# Substitutions in a nanobody against a sugar diacid recognition domain

The surface covered by this nanobody (VHH) was mostly helical, with hydrophobic side chains lying among charged ones. It belonged to a sugar diacid recognition domain-containing protein from Gammaproteobacteria. All structures and binding outcomes here were computed, and none was measured.

Target sequence: MKITPELAQAIVQRAIKIINNVLNVMDEQGYIIASTDSSRLHQRHEGAILAMSERRIIEINSDMQNNMHGVKPGVNLPIFFKEKAIGVIGISGQLDEVRQYGELVRMAAEMTVEHAFELNSCS

Starting nanobody: QVQLVESGGGLVQAGGSLRLSCAASGYTSDDILYGWFRQAPGKEREGVAAMFTGDGSTLYADSVKGRFTISRDKGKNTVYLQMDSLKPEDTATYYCAAADLSRRGDGEDHWGQGTQVTVSS

The predicted pose of the binder on its target:
């Protein structure tokens, strides 16, 4: 299953109810396909590339921001569907603030993906 | 205003069961994401189970699927985690967290203080 721009926007719309930070959803190639900051769309996010390849949360501090393309301080979490990483959700902000939100936001994203899969599979 | 209070933790033998409770107060809507998380000593906090109260959908970590069940008593505004077939690797401090999805959030999540679950072999 792939995260379409439509699904990515649905994920963002649910996640913005949880936190008031910039949220990005990236595809398998690390491109931002939905964001609460429209100026970020279509840019390549190196934190998402790492999250996809390493299949784990990637935490970006201020020092790493200077050495990575397309990133801001925050957390980037792979979105899993049936144990496959299908995209990434990113939350910009100070790590101590956003780290604890990350898992809740990822759960919301994954539940949105599961719901979309169920709707498309009922036929 | 919003408060989450966990209870129900304790010491239990492997194969046993516990039911954790998360009493929620201060919410004004019925569109909430509840999550249970756990953190073992020396490990990162991990998500265990979640529920959207608006449509009743749930999600479980692979390590607990089939053993843990999240549920809710709407009348008491309490969310439960029924933990069956417990293993020593389930030993952790368990936290309840919640976010109100009924309106655009200002980023204040709510977390309980945690309740200890210890599973002896």
């Amino acid at each position: 299953m792939k995260i379409t721009p439509e699904l990515a926007q649905a994920i963002v719309q649910r996640a913005i109810k949880i936190i008031n930070n910039v949220l990005n959803v990236m595809d398998e190639q690390g491109y931002i396909i939905a964001s609460t900051d429209s100026s970020r769309l279509h840019q390549r996010h190196e934190g998402a590339i790492l999250a996809m390849s390493e299949r784990r949360i990637i935490e970006i501090n201020s020092d790493m921001q200077n050495n990575m393309h397309g990133v801001k301080p925050g957390v980037n979490l792979p979105i899993f569907f049936k144990e496959k990483a299908i995209g990434v959700i990113g939350i910009s902000g100070q790590l101590d603030e956003v780290r604890q939100y990350g898992e809740l936001v990822r759960m919301a994203a994954e539940m949105t993906v599961e719901h979309a899969f169920e709707l498309n599979s009922c036929s | 205003q919003v408060q989450l209070v966990e209870s129900g933790g304790g010491l239990v033998q492997a194969g046993g069961s516990l039911r954790l409770s998360c009493a929620a107060s201060g919410y004004t809507s019925d569109d909430i994401l509840y999550g249970w998380f756990r953190q073992a000593p020396g490990k990162e906090r991990e998500g265990v189970a979640a529920m959207f109260t608006g449509d009743g959908s749930t999600l479980y970590a692979d390590s607990v699927k089939g053993r843990f069940t999240i549920s809710r008593d709407k009348g008491k505004n309490t969310v439960y985690l029924q933990m069956d077939s417990l293993k020593p690797e389930d030993t952790a401090t368990y936290y309840c967290a919640a976010a109100d999805l009924s309106r655009r959030g200002d980023g204040e999540d709510h977390w309980g203080q945690g309740t200890q679950v210890t599973v002896s072999s």

Numbering runs sequentially along each chain, without an antibody scheme. Each step was made on the best design so far, called the baseline, and only improvements were carried forward. Substitutions always refer to the binder.

## 1. R104->Y and G105->E

In CDR3, R104 rested against target I16, while G105 grazed target I16, K17, I19 and N20. One would expect the variant with R104->Y and G105->E to bind more weakly than the baseline. No reliable pose emerged, so contacts could not explain the loss.

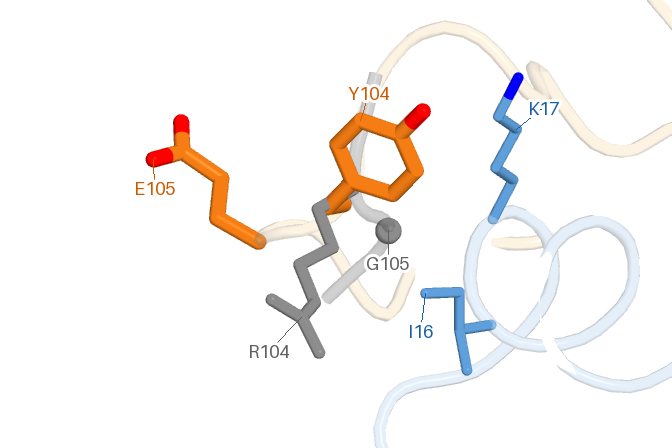
R104->Y and G105->E overlaid on the earlier pose near target I16 and K17, with old side chains gray, new ones orange and target residues blue. Here and below, any dashes link polar atoms that lie close in one sampled model; a bond that most other predictions lack is treated as absent in the text.

## 2. S57->I, T58->I and D100->T

S57 and T58 in CDR2 lightly touched target M111, and D100 in CDR3 brushed target K17. Due to S57->I, T58->I and D100->T, the predicted interaction was undermined. The variant could not be placed confidently, which left the cause open.

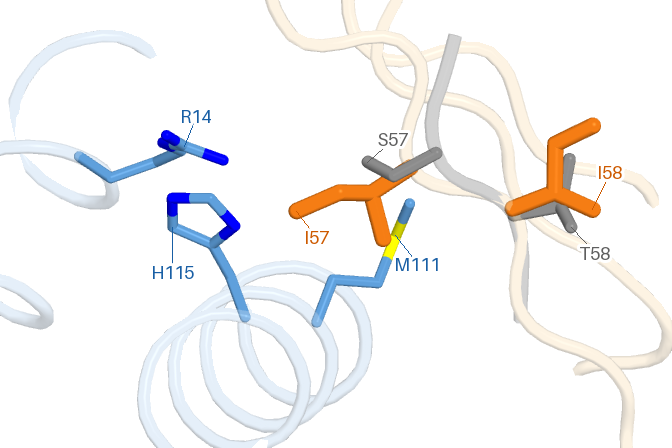
S57->I and T58->I overlaid on the earlier pose near target R14, M111 and H115.

## 3. A50->V and L59->I

In CDR2, A50 lay against target M107, and L59 against target M107, E110, M111 and E114. Relative to the baseline, A50->V with L59->I weakened the modelled association. Both new side chains branch close to the backbone and may have fitted awkwardly, but there was no dependable pose to check.

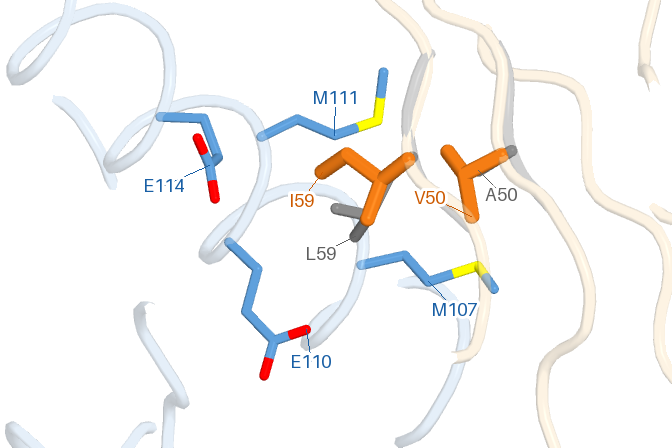
L59->I and A50->V overlaid on the earlier pose near target M107, E110, M111 and E114.

## 4. L59->E, R103->Y and G107->L

L59 covered the same target methionines and glutamates. In CDR3, R103 had no steady partner, and the G107 backbone hydrogen-bonded to target Y101. When L59->E, R103->Y and G107->L went into the binder, predicted affinity fell. The pose was uncertain, though repulsion between E59 and target E110 and E114 was one possible cause.

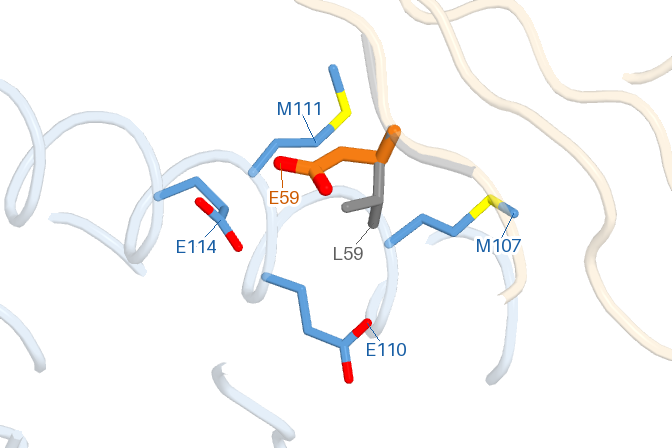
L59->E overlaid on the earlier pose near target M107, E110, M111 and E114.

## 5. A99->Q and L101->M

A99 and L101 in CDR3 both contacted target I18, and L101 also met target K17. With A99->Q and L101->M, one would expect weaker binding than the baseline. No trustworthy pose resulted, but glutamine may have been too large or polar beside the target isoleucine.

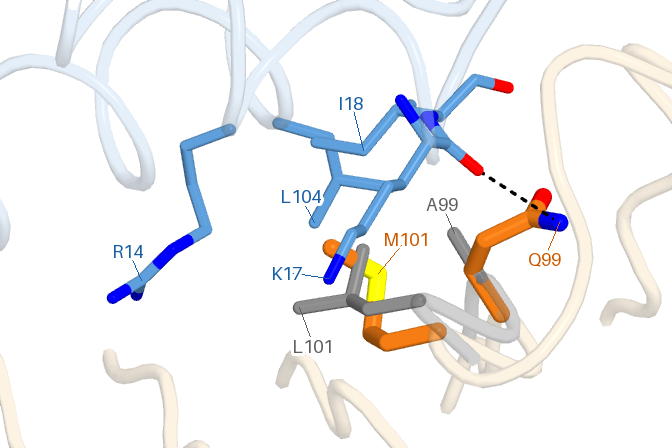
L101->M and A99->Q with target R14, K17, I18 and L104.

## 6. G54->I and D109->L

G54 in CDR2 made no lasting contact, and D109 in CDR3 leaned on target Y101. Owing to G54->I and D109->L, the computed interaction was weakened. Without a credible pose, neither substitution could be singled out.

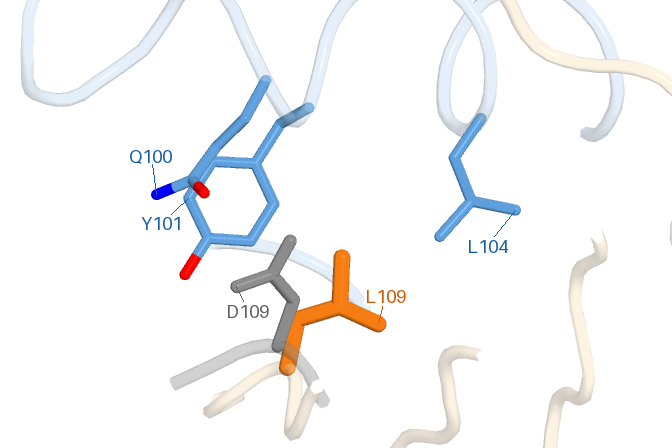
D109->L with target Q100, Y101 and L104.

## 7. S57->E and L59->N

S57 only skimmed target M111, whereas L59 spanned target M107, E110, M111 and E114. Relative to the baseline, S57->E with L59->N strengthened the predicted association, and both were kept.

E57 formed a salt bridge with target R14 and rested on target M111, while N59 retained target M111 and E114. Framework R45 gained a salt bridge with target E103, and binder D62 no longer sat beside the like-charged target E83. Better charge pairing probably outweighed the lost packing.

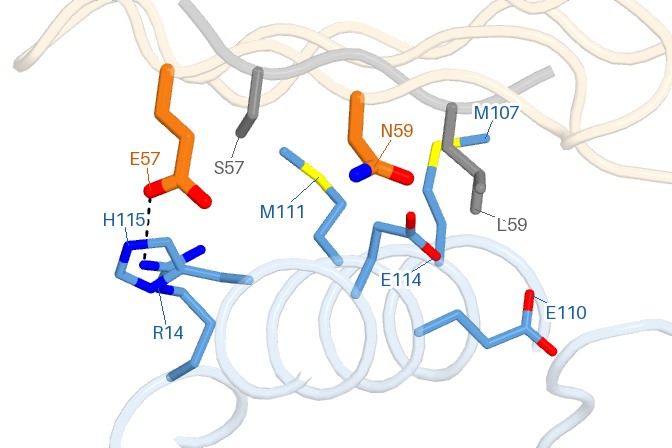
L59->N and S57->E with target R14, M107, M111 and E114.

## 8. F52->W, L101->K and G105->N

F52 in CDR2 contacted target R14 and M111, L101 lay on target K17 and I18, and G105 grazed target I18, I19 and Y101. When F52->W, L101->K and G105->N were introduced, predicted affinity rose, and this became the baseline.

W52 extended over target R14, K17, I18 and M111. K101 made a backbone-to-backbone hydrogen bond with target K17 and reached target N20, while N105 merely brushed target Y101. Binder D31 and D55 gained salt bridges to target K17 and R14, respectively. The larger ring plausibly helped, though its share was not isolated.

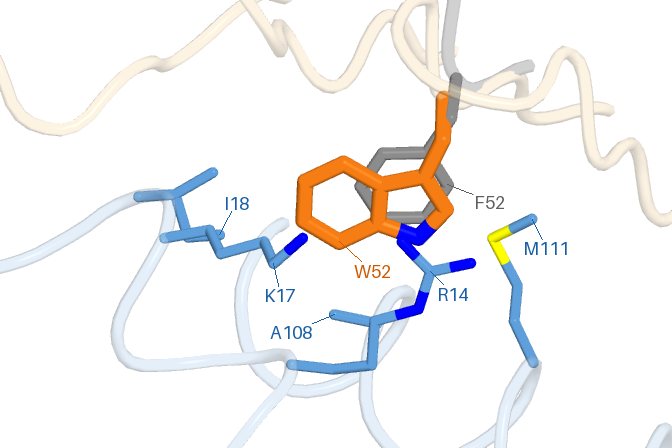
F52->W with target R14, K17, I18, A108 and M111.

## 9. D55->I and D100->L

D55 in CDR2 paired with target R14, and D100 lightly touched target K17 and I18. One would expect the variant with D55->I and D100->L to bind far more weakly than the baseline. I55 hardly reached target R14, and L100 gained no packing. The likely cost was removing two acids, and a salt bridge, beside a basic patch.

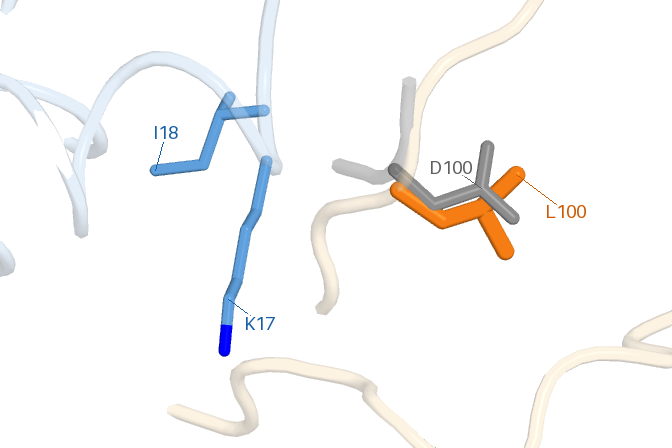
D100->L with target K17 and I18.

## 10. N105->G and D109->L

N105 and D109 made only glancing contact with target Y101 and Q100, respectively. Due to N105->G and D109->L, the modelled interaction was severely undermined.

L109 settled against target Q100 and Y101, and G105 grazed target N20. However, binder R45 lost its bridge to target E103, and binder D62 again approached target E83. The local packing gain apparently came with poorer charge pairing elsewhere.

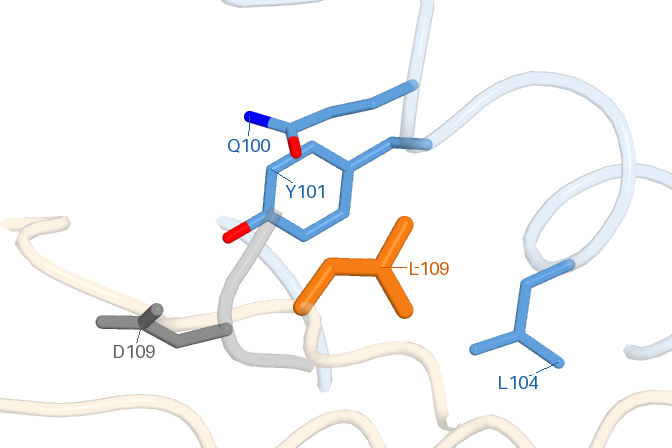
D109->L with target Q100, Y101 and L104, the old binder overlaid on the new pose.

## 11. N59->L and D109->V

N59 rested on target M111 and E114, and D109 skimmed target Q100. Relative to the baseline, N59->L with D109->V strengthened the computed association, and both were carried forward.

The pose shifted, and the restored L59 met target R14, M111 and H115. V109 nestled against target Q100, Y101 and L104, its backbone hydrogen-bonding to that glutamine. Binder D55 and E57 gained bridges to target K17 as D31 lost its own. A compact hydrophobic residue may have suited the target's tyrosine and leucine, but either substitution could have driven the gain.

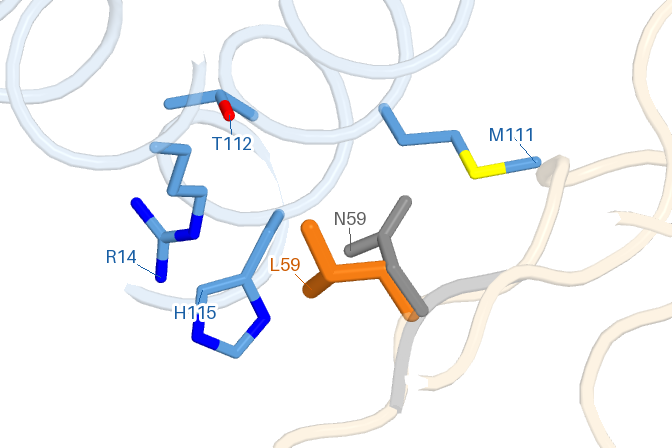
N59->L with target R14, M111, T112 and H115, the old binder overlaid on the new pose.

## 12. E57->Y, L59->A and V109->L

E57 bridged target R14 and K17, L59 touched target R14, M111 and H115, and V109 sat against target Q100, Y101 and L104. Once E57->Y, L59->A and V109->L were in the binder, predicted affinity fell sharply.

In a shifted pose, Y57 met target H115, A59 met target M107 and M111, and L109 kept the valine's packing partners. Losing the salt bridges of binder E57 and R45 probably contributed, despite new ones from D31 and D55.

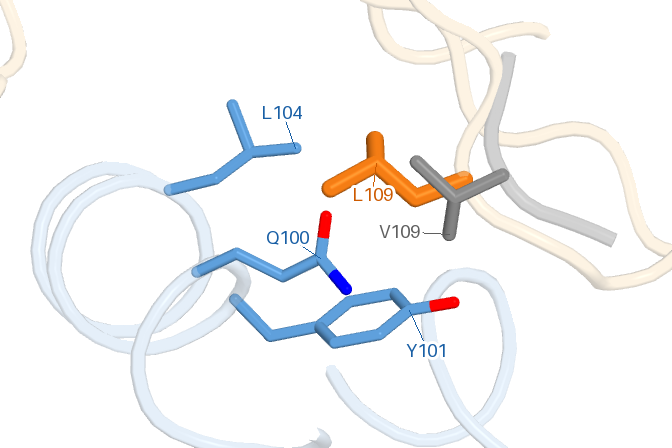
V109->L with target Q100, Y101 and L104, the old binder overlaid on the new pose.

## 13. W52->F and V109->L

W52 covered target R14, K17, I18 and A108, while V109 contacted target Q100, Y101 and L104. One would expect W52->F with V109->L to leave binding much weaker than the baseline.

The pose moved, and F52 retained only target K17 and I18. L109 lost target L104 and the backbone hydrogen bond. Binder L33 and F37 also lost packing with target L104 and M107, respectively, suggesting a poorer fit across the hydrophobic center.

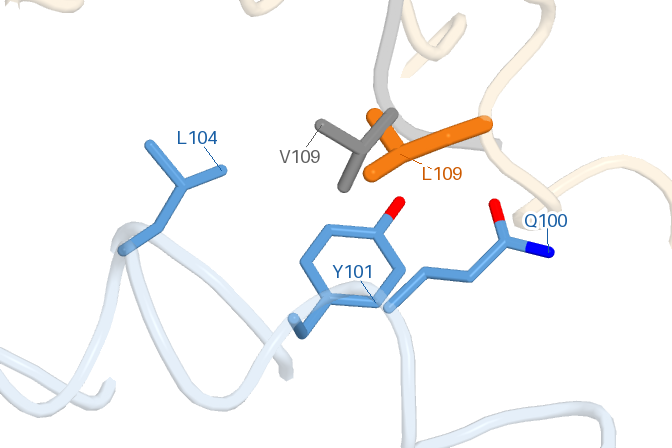
V109->L with target Q100, Y101 and L104.

## 14. D55->G and A99->E

D55 paired with target K17, and A99 brushed target I18, Y101 and L104. Because of D55->G and A99->E, the predicted interaction was greatly weakened. No reliable pose emerged, but removing a paired charge while adding one among hydrophobic residues was a plausible cause.

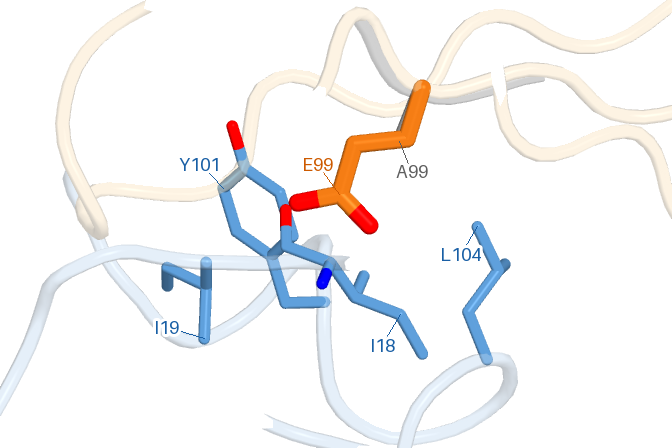
A99->E overlaid on the earlier pose near target I18, I19, Y101 and L104.

## 15. W52->F and K101->L

W52 lay across target R14, K17, I18 and A108. K101 contacted target I16, K17, I18 and N20 and hydrogen-bonded to the target I16 backbone. Relative to the baseline, W52->F with K101->L weakened the modelled association.

F52 lost target A108, and L101 kept only target I18. Binder R104 picked up a hydrogen bond to target I16, which seemingly did not offset the reduced coverage.

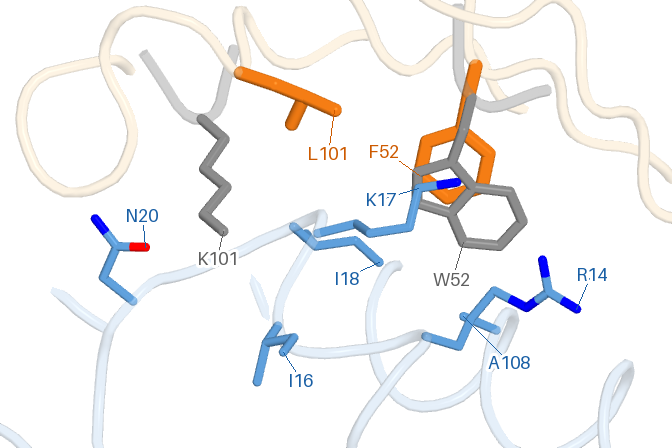
W52->F and K101->L with target R14, I16, K17, I18, N20 and A108.

## 16. A50->P and E108->D

A50 rested on target M107, and E108 in CDR3 grazed target Q100 and Y101. When A50->P and E108->D went in, predicted affinity roughly held, so the baseline stayed.

P50 added contact with target M111, D108 remained peripheral, and binder G107 lost its hydrogen bond to target Q100. The gain and loss may have cancelled out.

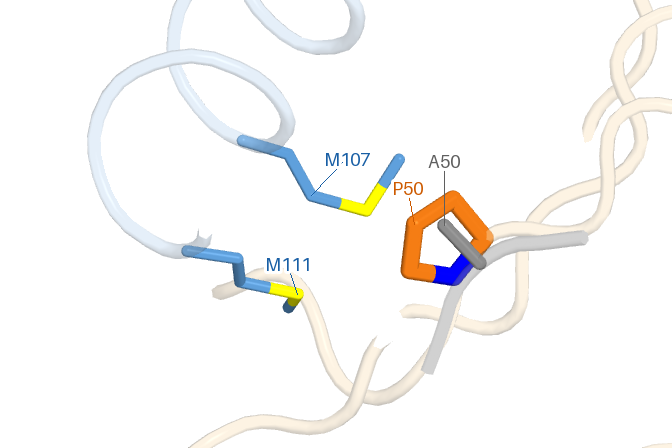
A50->P with target M107 and M111.

## 17. W52->Y, D55->W and G107->E

W52 spanned target R14, K17, I18 and A108, D55 bridged target K17, and the G107 backbone hydrogen-bonded to target Q100 and Y101. One would expect the variant with W52->Y, D55->W and G107->E to bind far more weakly than the baseline. Its placement was uncertain, though losing the acid at 55 or glycine's backbone freedom could have mattered.

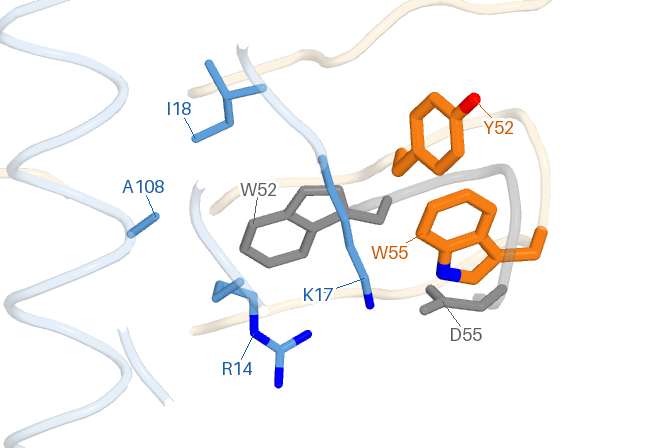
W52->Y and D55->W with target R14, K17, I18 and A108.

## 18. G35->E, A50->T and A99->G

G35 in CDR1 skimmed target M107, A50 pressed against that methionine, and A99 lightly touched target I18, Y101 and L104. Due to G35->E, A50->T and A99->G, the computed interaction was badly undermined.

E35 lay against target L104, while T50 only brushed target M111 and G99 only target L104. A charge on the hydrophobic surface, together with lost packing, probably explained the drop.

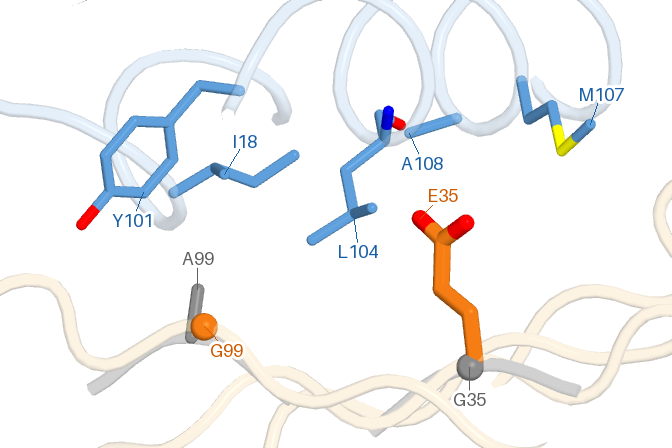
G35->E and A99->G with target I18, Y101, L104, M107 and A108.

## The final design and what the target wants

The best design came from step 11 and was predicted to bind far better than the start. It carried F52->W, S57->E, L101->K, G105->N and D109->V, with position 59 back at leucine.

Final nanobody: QVQLVESGGGLVQAGGSLRLSCAASGYTSDDILYGWFRQAPGKEREGVAAMWTGDGETLYADSVKGRFTISRDKGKNTVYLQMDSLKPEDTATYYCAAADKSRRNDGEVHWGQGTQVTVSS

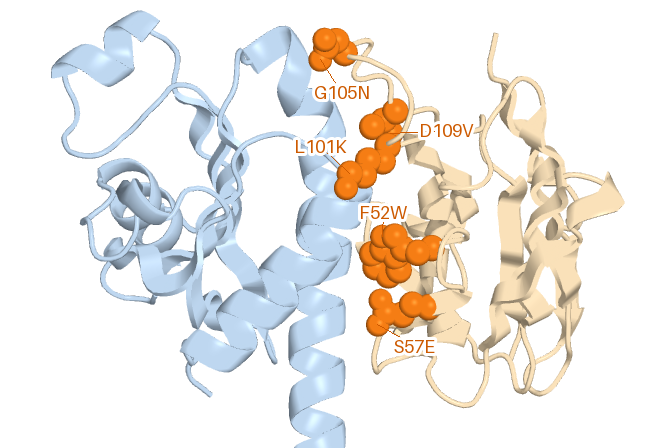
The final complex, with the target pale blue, the binder pale orange and side chains that differ from the start as orange spheres.

The final interface was modelled with confidence, but every step combined substitutions, so preferences at single positions remained inferences.

The predictions favored hydrophobic cover for target I18, L104, M107 and M111, supplied by binder L33, F37, A50, W52, L59, V109 and W111. They favored tryptophan over smaller aromatics at binder position 52, and valine at 109, where every variant carrying leucine fared worse. In CDR3, K101 combined packing with a hydrogen bond to the target backbone, and the G107 backbone bonded to target Q100 and Y101.

Around that center, the predictions favored complementary charges, especially acids at binder positions 55 and 57 facing the basic patch of target R14 and K17. Framework E44, R45 and K65 added salt bridges to target R106, E103 and E118, respectively.

The predictions argued against removing those CDR2 acids, replacing binder G107, or putting glutamate or other large polar side chains at binder positions 35 and 99, which faced the hydrophobic center.